Interviewer: How does the starting design, an antibody Fv, sit on its target, an SH3b domain-containing protein from Clostridium?

Target: MPNNGNWYSLDGKLGIVTAKDGLNVREDKSTSSKILGVLSHGEKVRLYRKEEDWIHIYYGAHGGYVYADYIEVL

Starting design: VH: QVHLVQSGAEVKEPGSSVTVSCKASGGSFSRFAYSWVRQAPGQGLEWMGGIIPTFGRATSAQRFQGRVTFTADESTTTVYMDLSSLRSDDTAVYYCARDGDSDDSSGGRPYQGFLGSWGQGTLVTVSS VL: EIVMTQSPATLSLSSGERATLSCRASRSVDSFLAWYQQKPGQAPRLLIYDGSNLATGFSARFAGSGSGTEFTLTISSLQSEDSAIYYCQQAYEFLNLTFGQGTKVEIK

Structure prediction before any mutation:
Amino acid sequence: MPNNGNWYSLDGKLGIVTAKDGLNVREDKSTSSKILGVLSHGEKVRLYRKEEDWIHIYYGAHGGYVYADYIEVL
Amino acid sequence: QVHLVQSGAEVKEPGSSVTVSCKASGGSFSRFAYSWVRQAPGQGLEWMGGIIPTFGRATSAQRFQGRVTFTADESTTTVYMDLSSLRSDDTAVYYCARDGDSDDSSGGRPYQGFLGSWGQGTLVTVSS
Amino acid sequence: EIVMTQSPATLSLSSGERATLSCRASRSVDSFLAWYQQKPGQAPRLLIYDGSNLATGFSARFAGSGSGTEFTLTISSLQSEDSAIYYCQQAYEFLNLTFGQGTKVEIK
């Protein structure tokens, strides 16, 4: 597992979407990668790991990535 | 509609190990969390742990730590529970269960922990 | 670990009566609460999920309510087929699920 100081476990924690217009769930850690779906404002999601500016979440068949600024970790 | 079919009943000696299999069919295997729940005769439900195959992520309840292992085989869409150092109070029916998806089953979204699909159960008897 | 406590242990009622089953969590589980029905010799069946959503295949006589630490399952008019053990289960910690000890509902 890469170690760059901004990677840490969130496994089993719950997060709340703070983005007012919804939050894209992406296939990879890039705003140009495929959008797998959209989480609604206030939606709760199961978290796996913080990876720099992104959070890896339990989503779909292969997981997904959301921009970390729009998740409040509970 | 997913179907969870478990391996057959087992009679075991104290100190031995058991592996129970649970084959999932009728849906995507990788987008769900799978749990194992046991029930001793006349007793309640006890969550043992589970596995999330997409992440290779297994976890166990603290009371089984060091004795139980959960694995998954994506090619056969099967999850496994391996319980070691068996003793007489491990006699129980062992269930596998999968959480839900709003598209494929009742129980809400995947990864929410609401066990919408259950296997038929596997009786494991540990002789005294 | 979140401890789930159910009451009463056994509920004996006449057919047609209103049954009320209680489930208390040792700390808040928000709405992440399920109820299961289990009849003798059968696997449990998911009855209520996310606090109040009725699972497919159950009568609207079943209703779940509550949030946080206190939850209720109500059966508005008890029928003979409702004789079963009912379990609550929290999913707030989905990597550490816990069940209540069960409430047995029986018809007098």
């Amino acid at each position: 597992m890469p170690n760059n100081g901004n990677w840490y476990s969130l496994d089993g924690k719950l997060g709340i979407v703070t983005a007012k217009d919804g939050l894209n769930v992406r296939e990879d850690k890039s705003t140009s990668s495929k959008i797998l779906g959209v989480l609604s404002h206030g939606e709760k999601v199961r978290l796996y790991r913080k990876e720099e500016d992104w959070i890896h979440i339990y989503y779909g068949a292969h997981g997904g990535y959301v921009y970390a600024d729009y998740i409040e970790v509970l | 509609q997913v179907h969870l079919v478990q391996s057959g009943a087992e009679v075991k000696e104290p100190g031995s190990s058991v592996t129970v299999s649970c084959k999932a069919s009728g849906g995507s295997f990788s987008r769900f969390a799978y749990s194992w729940v046991r029930q001793a005769p006349g007793q309640g439900l006890e969550w043992m742990g589970g596995i999330i195959p997409t992440f290779g992520r297994a976890t166990s309840a603290q009371r089984f730590q060091g004795r139980v292992t959960f694995t998954a085989d994506e090619s056969t869409t099967t999850v496994y529970m391996d319980l070691s150092s068996l003793r007489s109070d491990d006699t129980a029916v062992y269930y596998c269960a999968r959480d839900g998806d709003s598209d494929d089953s009742s129980g809400g979204r995947p990864y929410q922990g609401f066990l919408g699909s259950w296997g038929q159960g596997t009786l494991v008897t540990v002789s005294s | 670990e979140i401890v789930m406590t159910q009451s009463p242990a056994t509920l004996s009622l006449s057919s047609g009566e209103r049954a009320t089953l209680s489930c208390r969590a040792s700390r808040s589980v928000d709405s992440f609460l399920a109820w299961y029905q289990q009849k003798p010799g059968q696997a449990p069946r998911l009855l209520i999920y996310d606090g109040s959503n009725l699972a497919t295949g159950f009568s609207a006589r079943f209703a779940g309510s509550g949030s946080g630490t206190e939850f209720t399952l109500t059966i508005s008019s008890l029928q003979s087929e409702d004789s079963a053990i009912y379990y609550c289960q929290q999913a707030y910690e989905f990597l550490n699920l816990t069940f209540g000890q069960g409430t047995k509902v029986e018809i007098k």

Designer: Numbering is sequential along each chain; binder residues carry VH or VL, and unlabelled ones are the target's. The interface centres on R46, in a strand, which hydrogen-bonds to the backbones of VH Y111, VH Q112, VL A91 and VL Y92. CDR-H2 covers Y48, H56 and the loop from Y58 to G63, while salt bridges reach D11, E43 and K44. Every structure and every shift in binding here is computed, not measured.

Interviewer: What happens with VH Y111G + VL Y92D? Besides bonding to R46, VH Y111 lies against Y58 and Y59 and hydrogen-bonds to G60's backbone, while VL Y92 rests on L14.

Designer: The design ranks far lower, with no reliable placement on the target. Removing both rings probably costs too much buried surface.

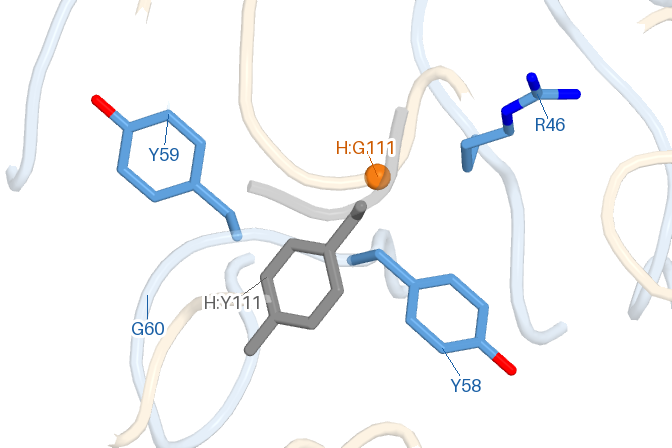
VH Y111G beside R46, Y58, Y59 and G60, with old side chains gray, new ones orange and target residues blue. Each close-up shows one of several predicted models, with close polar atoms joined by dashes; some don't hold up in repeat predictions, and the text doesn't count them.

Interviewer: And VL Y92R + VL F94Y? The first site covers L14; the second touches G12, R46 and Y58.

Designer: That is a predicted loss. VL R92 keeps the old contacts, but VL Y94 retains only R46, so the added hydroxyl may fit poorly there.

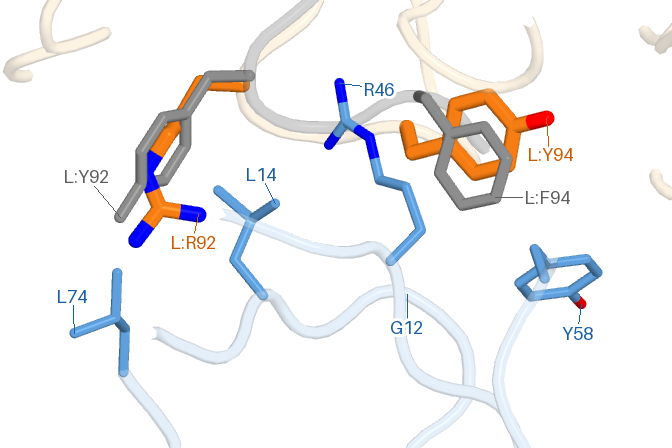
VL Y92R + VL F94Y with G12, L14, R46, Y58 and L74.

Interviewer: Suppose VL F94Y comes with VL A91G, where the alanine bonds to R46 through its backbone?

Designer: The pair is expected to reduce affinity sharply. VL G91 keeps that bond, and VL Y94 again loses G12 and Y58. Glycine may also loosen CDR-L3.

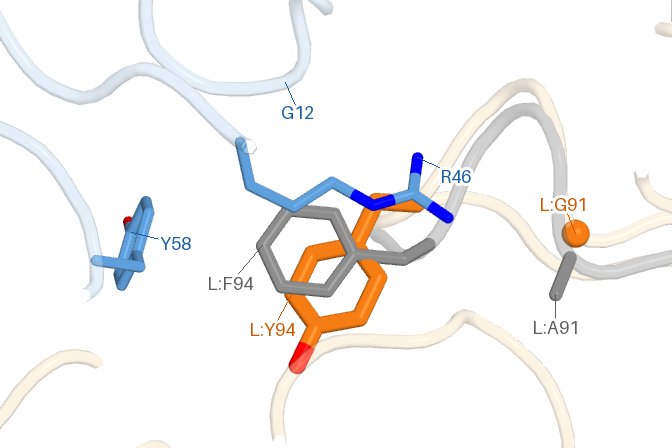
VL A91G + VL F94Y near G12, R46 and Y58.

Interviewer: VH I52 leans on Y58, and VH R109 forms a salt bridge with E43. What about VH I52L + VH R109K?

Designer: It ranks about level, so the reference, our best so far, remains the starting design. Both contacts survive, and the lysine adds a hydrogen bond to K44's backbone. Conserving hydrophobicity and charge seems sufficient here.

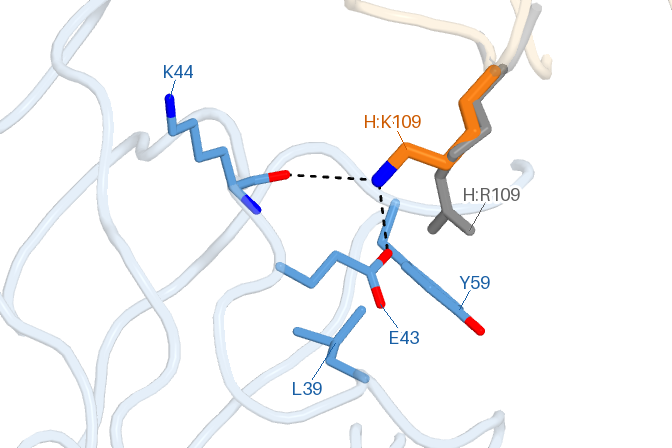
VH R109K with L39, E43, K44 and Y59.

Interviewer: How about VL F32N + VL L95F? VL F32 spans L14, K44 and R46, and VL L95 meets D11 and G12.

Designer: A large predicted loss, and the binding position becomes uncertain. Asparagine probably cannot replace a ring against those long side chains, though the bulkier VL F95 could also interfere.

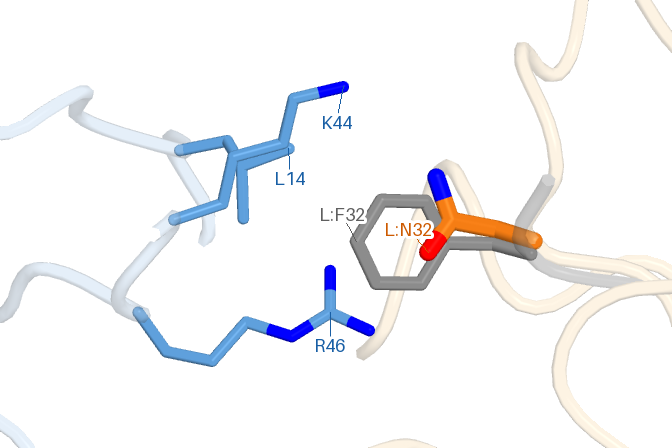
VL F32N, overlaid on the earlier design's pose, with L14, K44 and R46.

Interviewer: VH R31 lies against G60 and A61, and VH R57 pairs with D11. What does VH R31G + VH R57S do?

Designer: It is expected to enhance affinity, and becomes the reference. VH G31 only grazes G60 and A61, and VH S57 skims D11, Y48 and Y58. The contacts don't explain the gain; perhaps immobilising flexible, well-hydrated arginines costs more than it returns.

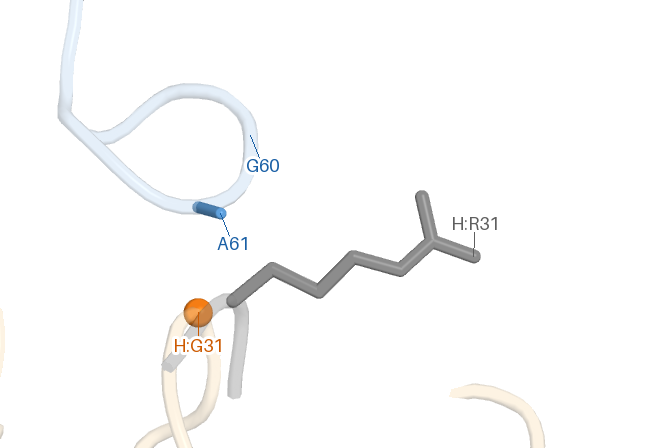
VH R31G next to G60 and A61.

Interviewer: From there, what of VH S57F + VL F32R, replacing that lightly touching serine and the ring over L14, K44 and R46?

Designer: This design ranks much lower and cannot be placed with confidence. Arginine would bring positive charge beside K44 and R46, a plausible penalty, although VH F57 may contribute.

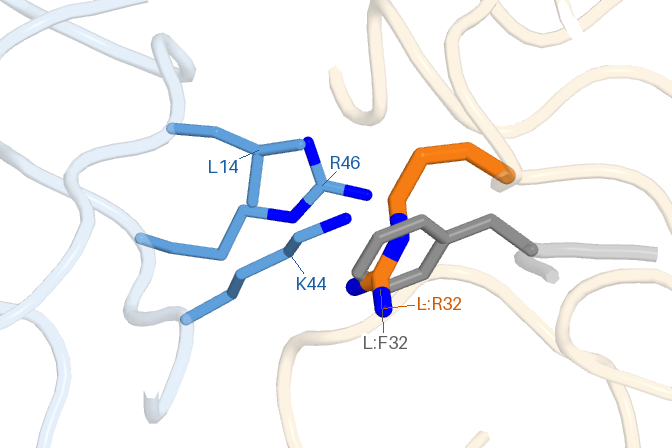
VL F32R alongside L14, K44 and R46.

Interviewer: And VH S57R + VL Y92F, changing the serine near D11 and the tyrosine on L14?

Designer: Predicted affinity is essentially unchanged, and the reference stays. The D11 salt bridge returns, and VL F92 keeps both L14 and the backbone bond to R46. Unless the effects cancel, neither that bridge nor the hydroxyl matters much.

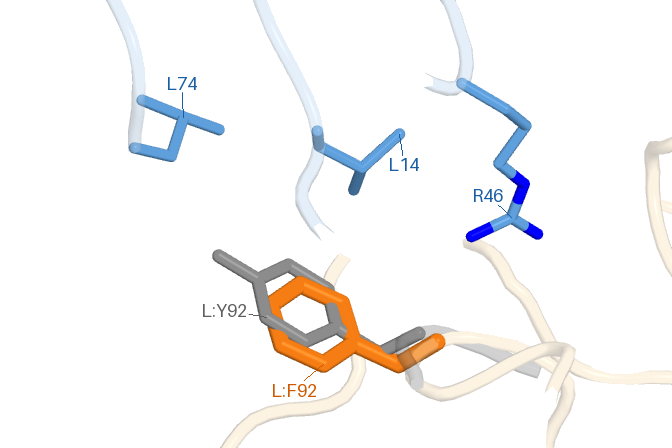
VL Y92F with L14, R46 and L74.

Interviewer: VH F55 nestles among Y48, H56, Y58 and G63, while VH G113 has no lasting target contact. How does VH F55Y + VH G113L fare?

Designer: A steep predicted loss, with no dependable binding geometry. Leucine may distort CDR-H3 where glycine allows a tight turn, but the tyrosine's share is unknown.

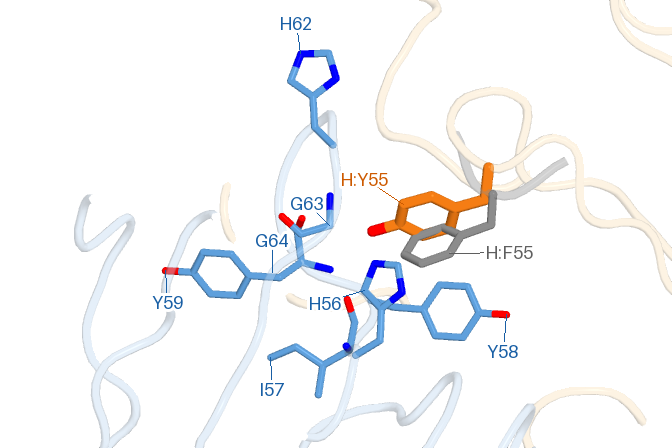
VH F55Y, overlaid on the earlier design's pose, with H56, I57, Y58, Y59, H62, G63 and G64.

Interviewer: What about VH I52V + VL A91S, at the contact with Y58 and a backbone bond to R46?

Designer: The design ranks higher and takes over as the reference. Both contacts persist, while VH F55 loses G63. Subtle changes in packing or loop shape may be responsible, but the contacts show no cause, and neither substitution can be credited alone.

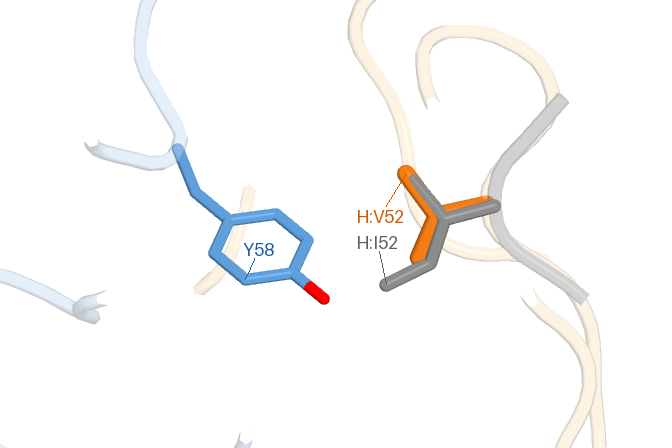
VH I52V against Y58.

Interviewer: VH T54 touches A61 and H62 and hydrogen-bonds to A61's backbone; VL Y92 still covers L14. What follows from VH T54N + VL Y92N?

Designer: They are expected to reduce affinity. VH N54 preserves the threonine's contacts and VH F55 regains G63, but VL N92 keeps only its bond to R46. Uncovering hydrophobic L14 is the likelier cost.

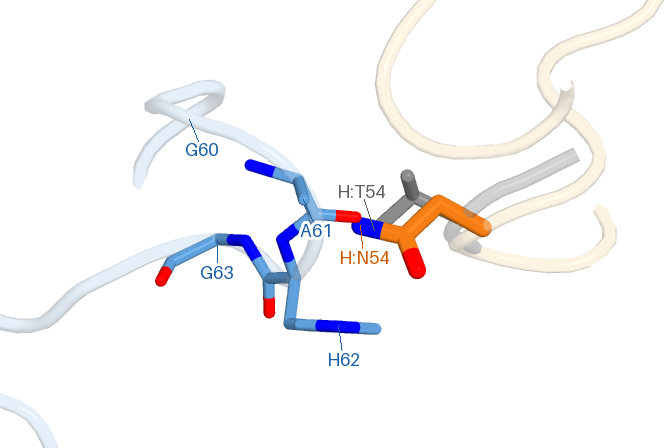
VH T54N with G60, A61, H62 and G63.

Interviewer: In this reference, VH S57 brushes Y48 and Y58, and VL F94 contacts R46 and Y58. And VH S57L + VL F94Y?

Designer: That ranks far lower. Both new residues keep those contacts, although VL L95 loses G12. So small a difference hardly explains the drop, but every design containing VL F94Y has fallen behind.

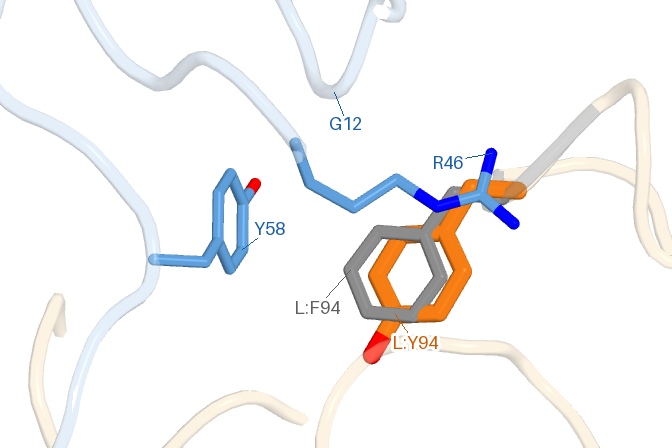
VL F94Y among G12, R46 and Y58.

Interviewer: Take VH F55Y + VL F94L. Both rings meet Y58, with the first also on Y48 and H56 and the second on R46.

Designer: The result is a predicted loss. VH Y55 keeps its neighbours and adds hydrogen bonds to the backbones of I57 and Y59, while VL L94 loses Y58. The new bonds may not repay burying a hydroxyl, or leucine may be too short.

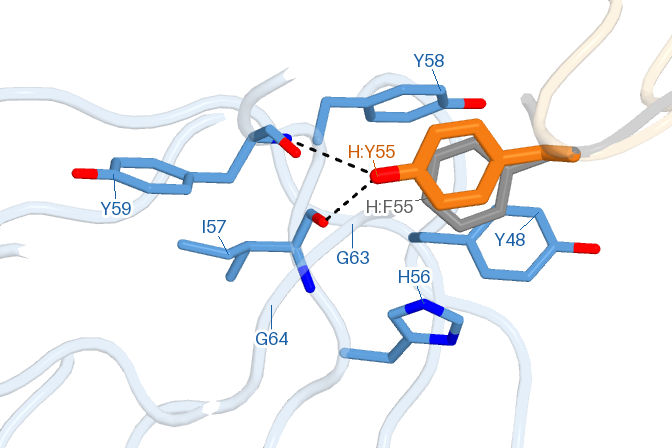
VH F55Y with Y48, H56, I57, Y58, Y59, G63 and G64.

Interviewer: What does VH Y111R + VL F94M do? Both rings engage R46 and Y58, and VH Y111 also reaches Y59 and G60.

Designer: It is expected to reduce affinity greatly. VH R111 finds no stable partner, and VL M94 holds only R46. The interface shifts: VH S57 bonds to D11 and VH G108 to G60, but contacts including VL Y92's bond to R46 disappear. The rings probably help set the binder's orientation.

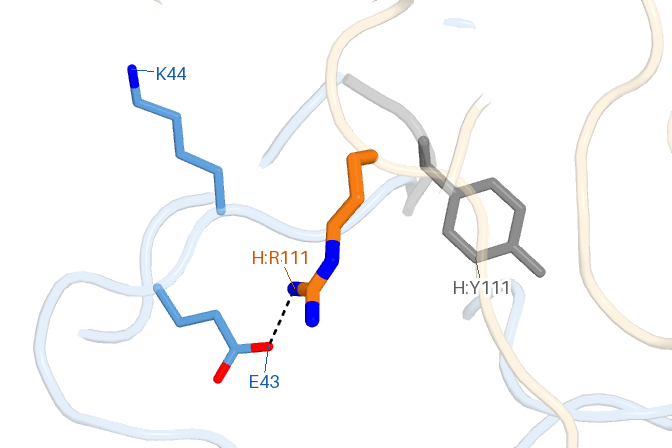
VH Y111R with E43 and K44, the old binder overlaid on the new pose.

Interviewer: And VH Y111R + VL Y92H, which keeps VL F94 and alters the ring on L14?

Designer: Again a large predicted loss, this time without a trustworthy model of the complex. Glycine and arginine at VH 111 both accompany steep drops, suggesting that its fit against Y58 and Y59 matters.

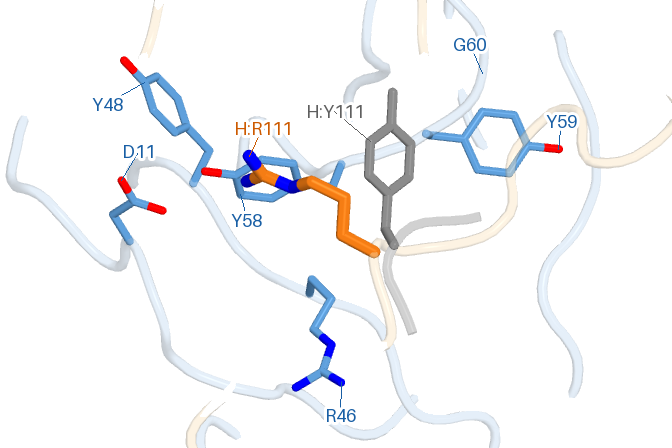
VH Y111R, overlaid on the earlier design's pose, with D11, R46, Y48, Y58, Y59 and G60.

Interviewer: VH G31 hardly reaches G60 and A61, and VL S91 bonds to R46. What if VH G31R + VL S91A restores the starting residues?

Designer: It ranks lower, even though the arginine settles back against G60 and A61 and the R46 bond remains. At least one of the replaced residues appears useful, for reasons the contacts don't reveal.

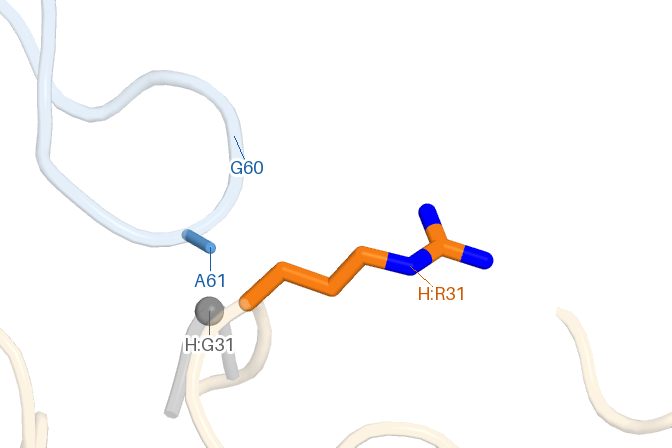
VH G31R beside G60 and A61.

Interviewer: How about VL D30Q + VL F94L, changing the salt bridge to K44 and the ring against R46 and Y58?

Designer: A predicted loss. VL Q30 offers K44 only a neutral hydrogen bond, and VL L94 again misses Y58, though VH Y111 gains packing against R46. Either the lost charge or the lost ring could account for it.

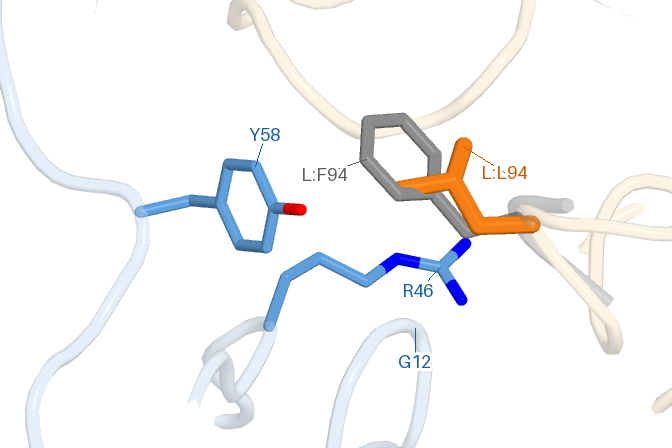
VL F94L near G12, R46 and Y58.

Interviewer: And VH F55Y + VL S91D, at the ring among Y48, H56 and Y58 and the serine bonded to R46?

Designer: It ranks far lower. VH Y55 again bonds to the I57 and Y59 backbones and VL D91 keeps the R46 bond, but VL L95 leaves D11 and G12. Aspartate forms no salt bridge with R46, so its charge may be buried uncompensated, disturbing CDR-L3.

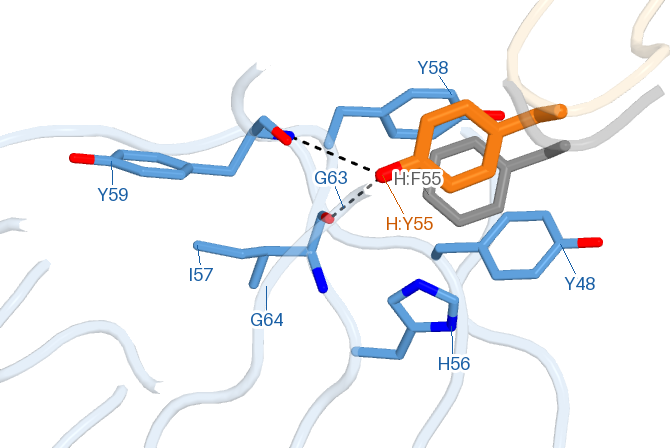
VH F55Y amid Y48, H56, I57, Y58, Y59, G63 and G64.

Interviewer: Which design stands best overall?

Designer: The one carrying VH R31G + VH I52V + VH R57S + VL A91S. It is expected to enhance affinity over the start, and its interface is modelled with confidence.

Final design: VH: QVHLVQSGAEVKEPGSSVTVSCKASGGSFSGFAYSWVRQAPGQGLEWMGGIVPTFGSATSAQRFQGRVTFTADESTTTVYMDLSSLRSDDTAVYYCARDGDSDDSSGGRPYQGFLGSWGQGTLVTVSS VL: EIVMTQSPATLSLSSGERATLSCRASRSVDSFLAWYQQKPGQAPRLLIYDGSNLATGFSARFAGSGSGTEFTLTISSLQSEDSAIYYCQQSYEFLNLTFGQGTKVEIK

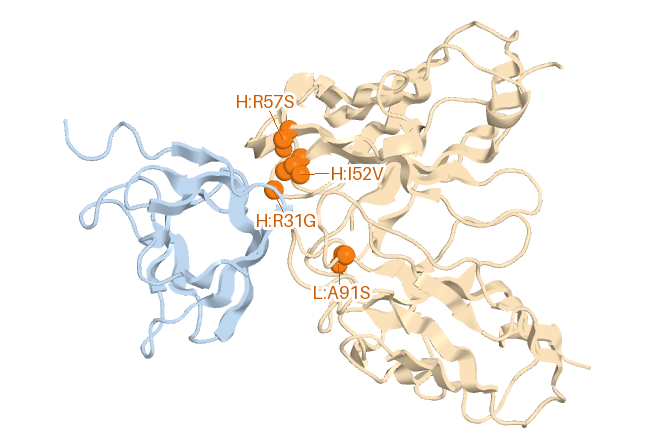
The whole final complex, with the target pale blue, the binder pale orange and side chains differing from the start as orange spheres.

Interviewer: So what does this target want from a binder?

Designer: The predictions favor backbone hydrogen bonds to R46 from VH 111, VH 112, VL 91 and VL 92, surrounded by aromatic rings. That means tyrosine at VH 111 against Y58 and Y59, phenylalanine at VH 55, VL 32 and VL 94, and tyrosine or phenylalanine at VL 92 over L14. They also favor a positive residue at VH 109 for E43, aspartate at VL 30 for K44, and keeping VH T54 by A61 and VL L95 by G12. Smaller residues suit the remaining sites: VH G31, VH V52, VH S57 and VL S91.

Because substitutions come in pairs, individual effects remain inferences. Still, the predictions argue against removing those rings, adding hydroxyls at VH 55 or VL 94, placing large hydrophobic residues at VH 57 or VH 113, or introducing charged side chains directly around R46.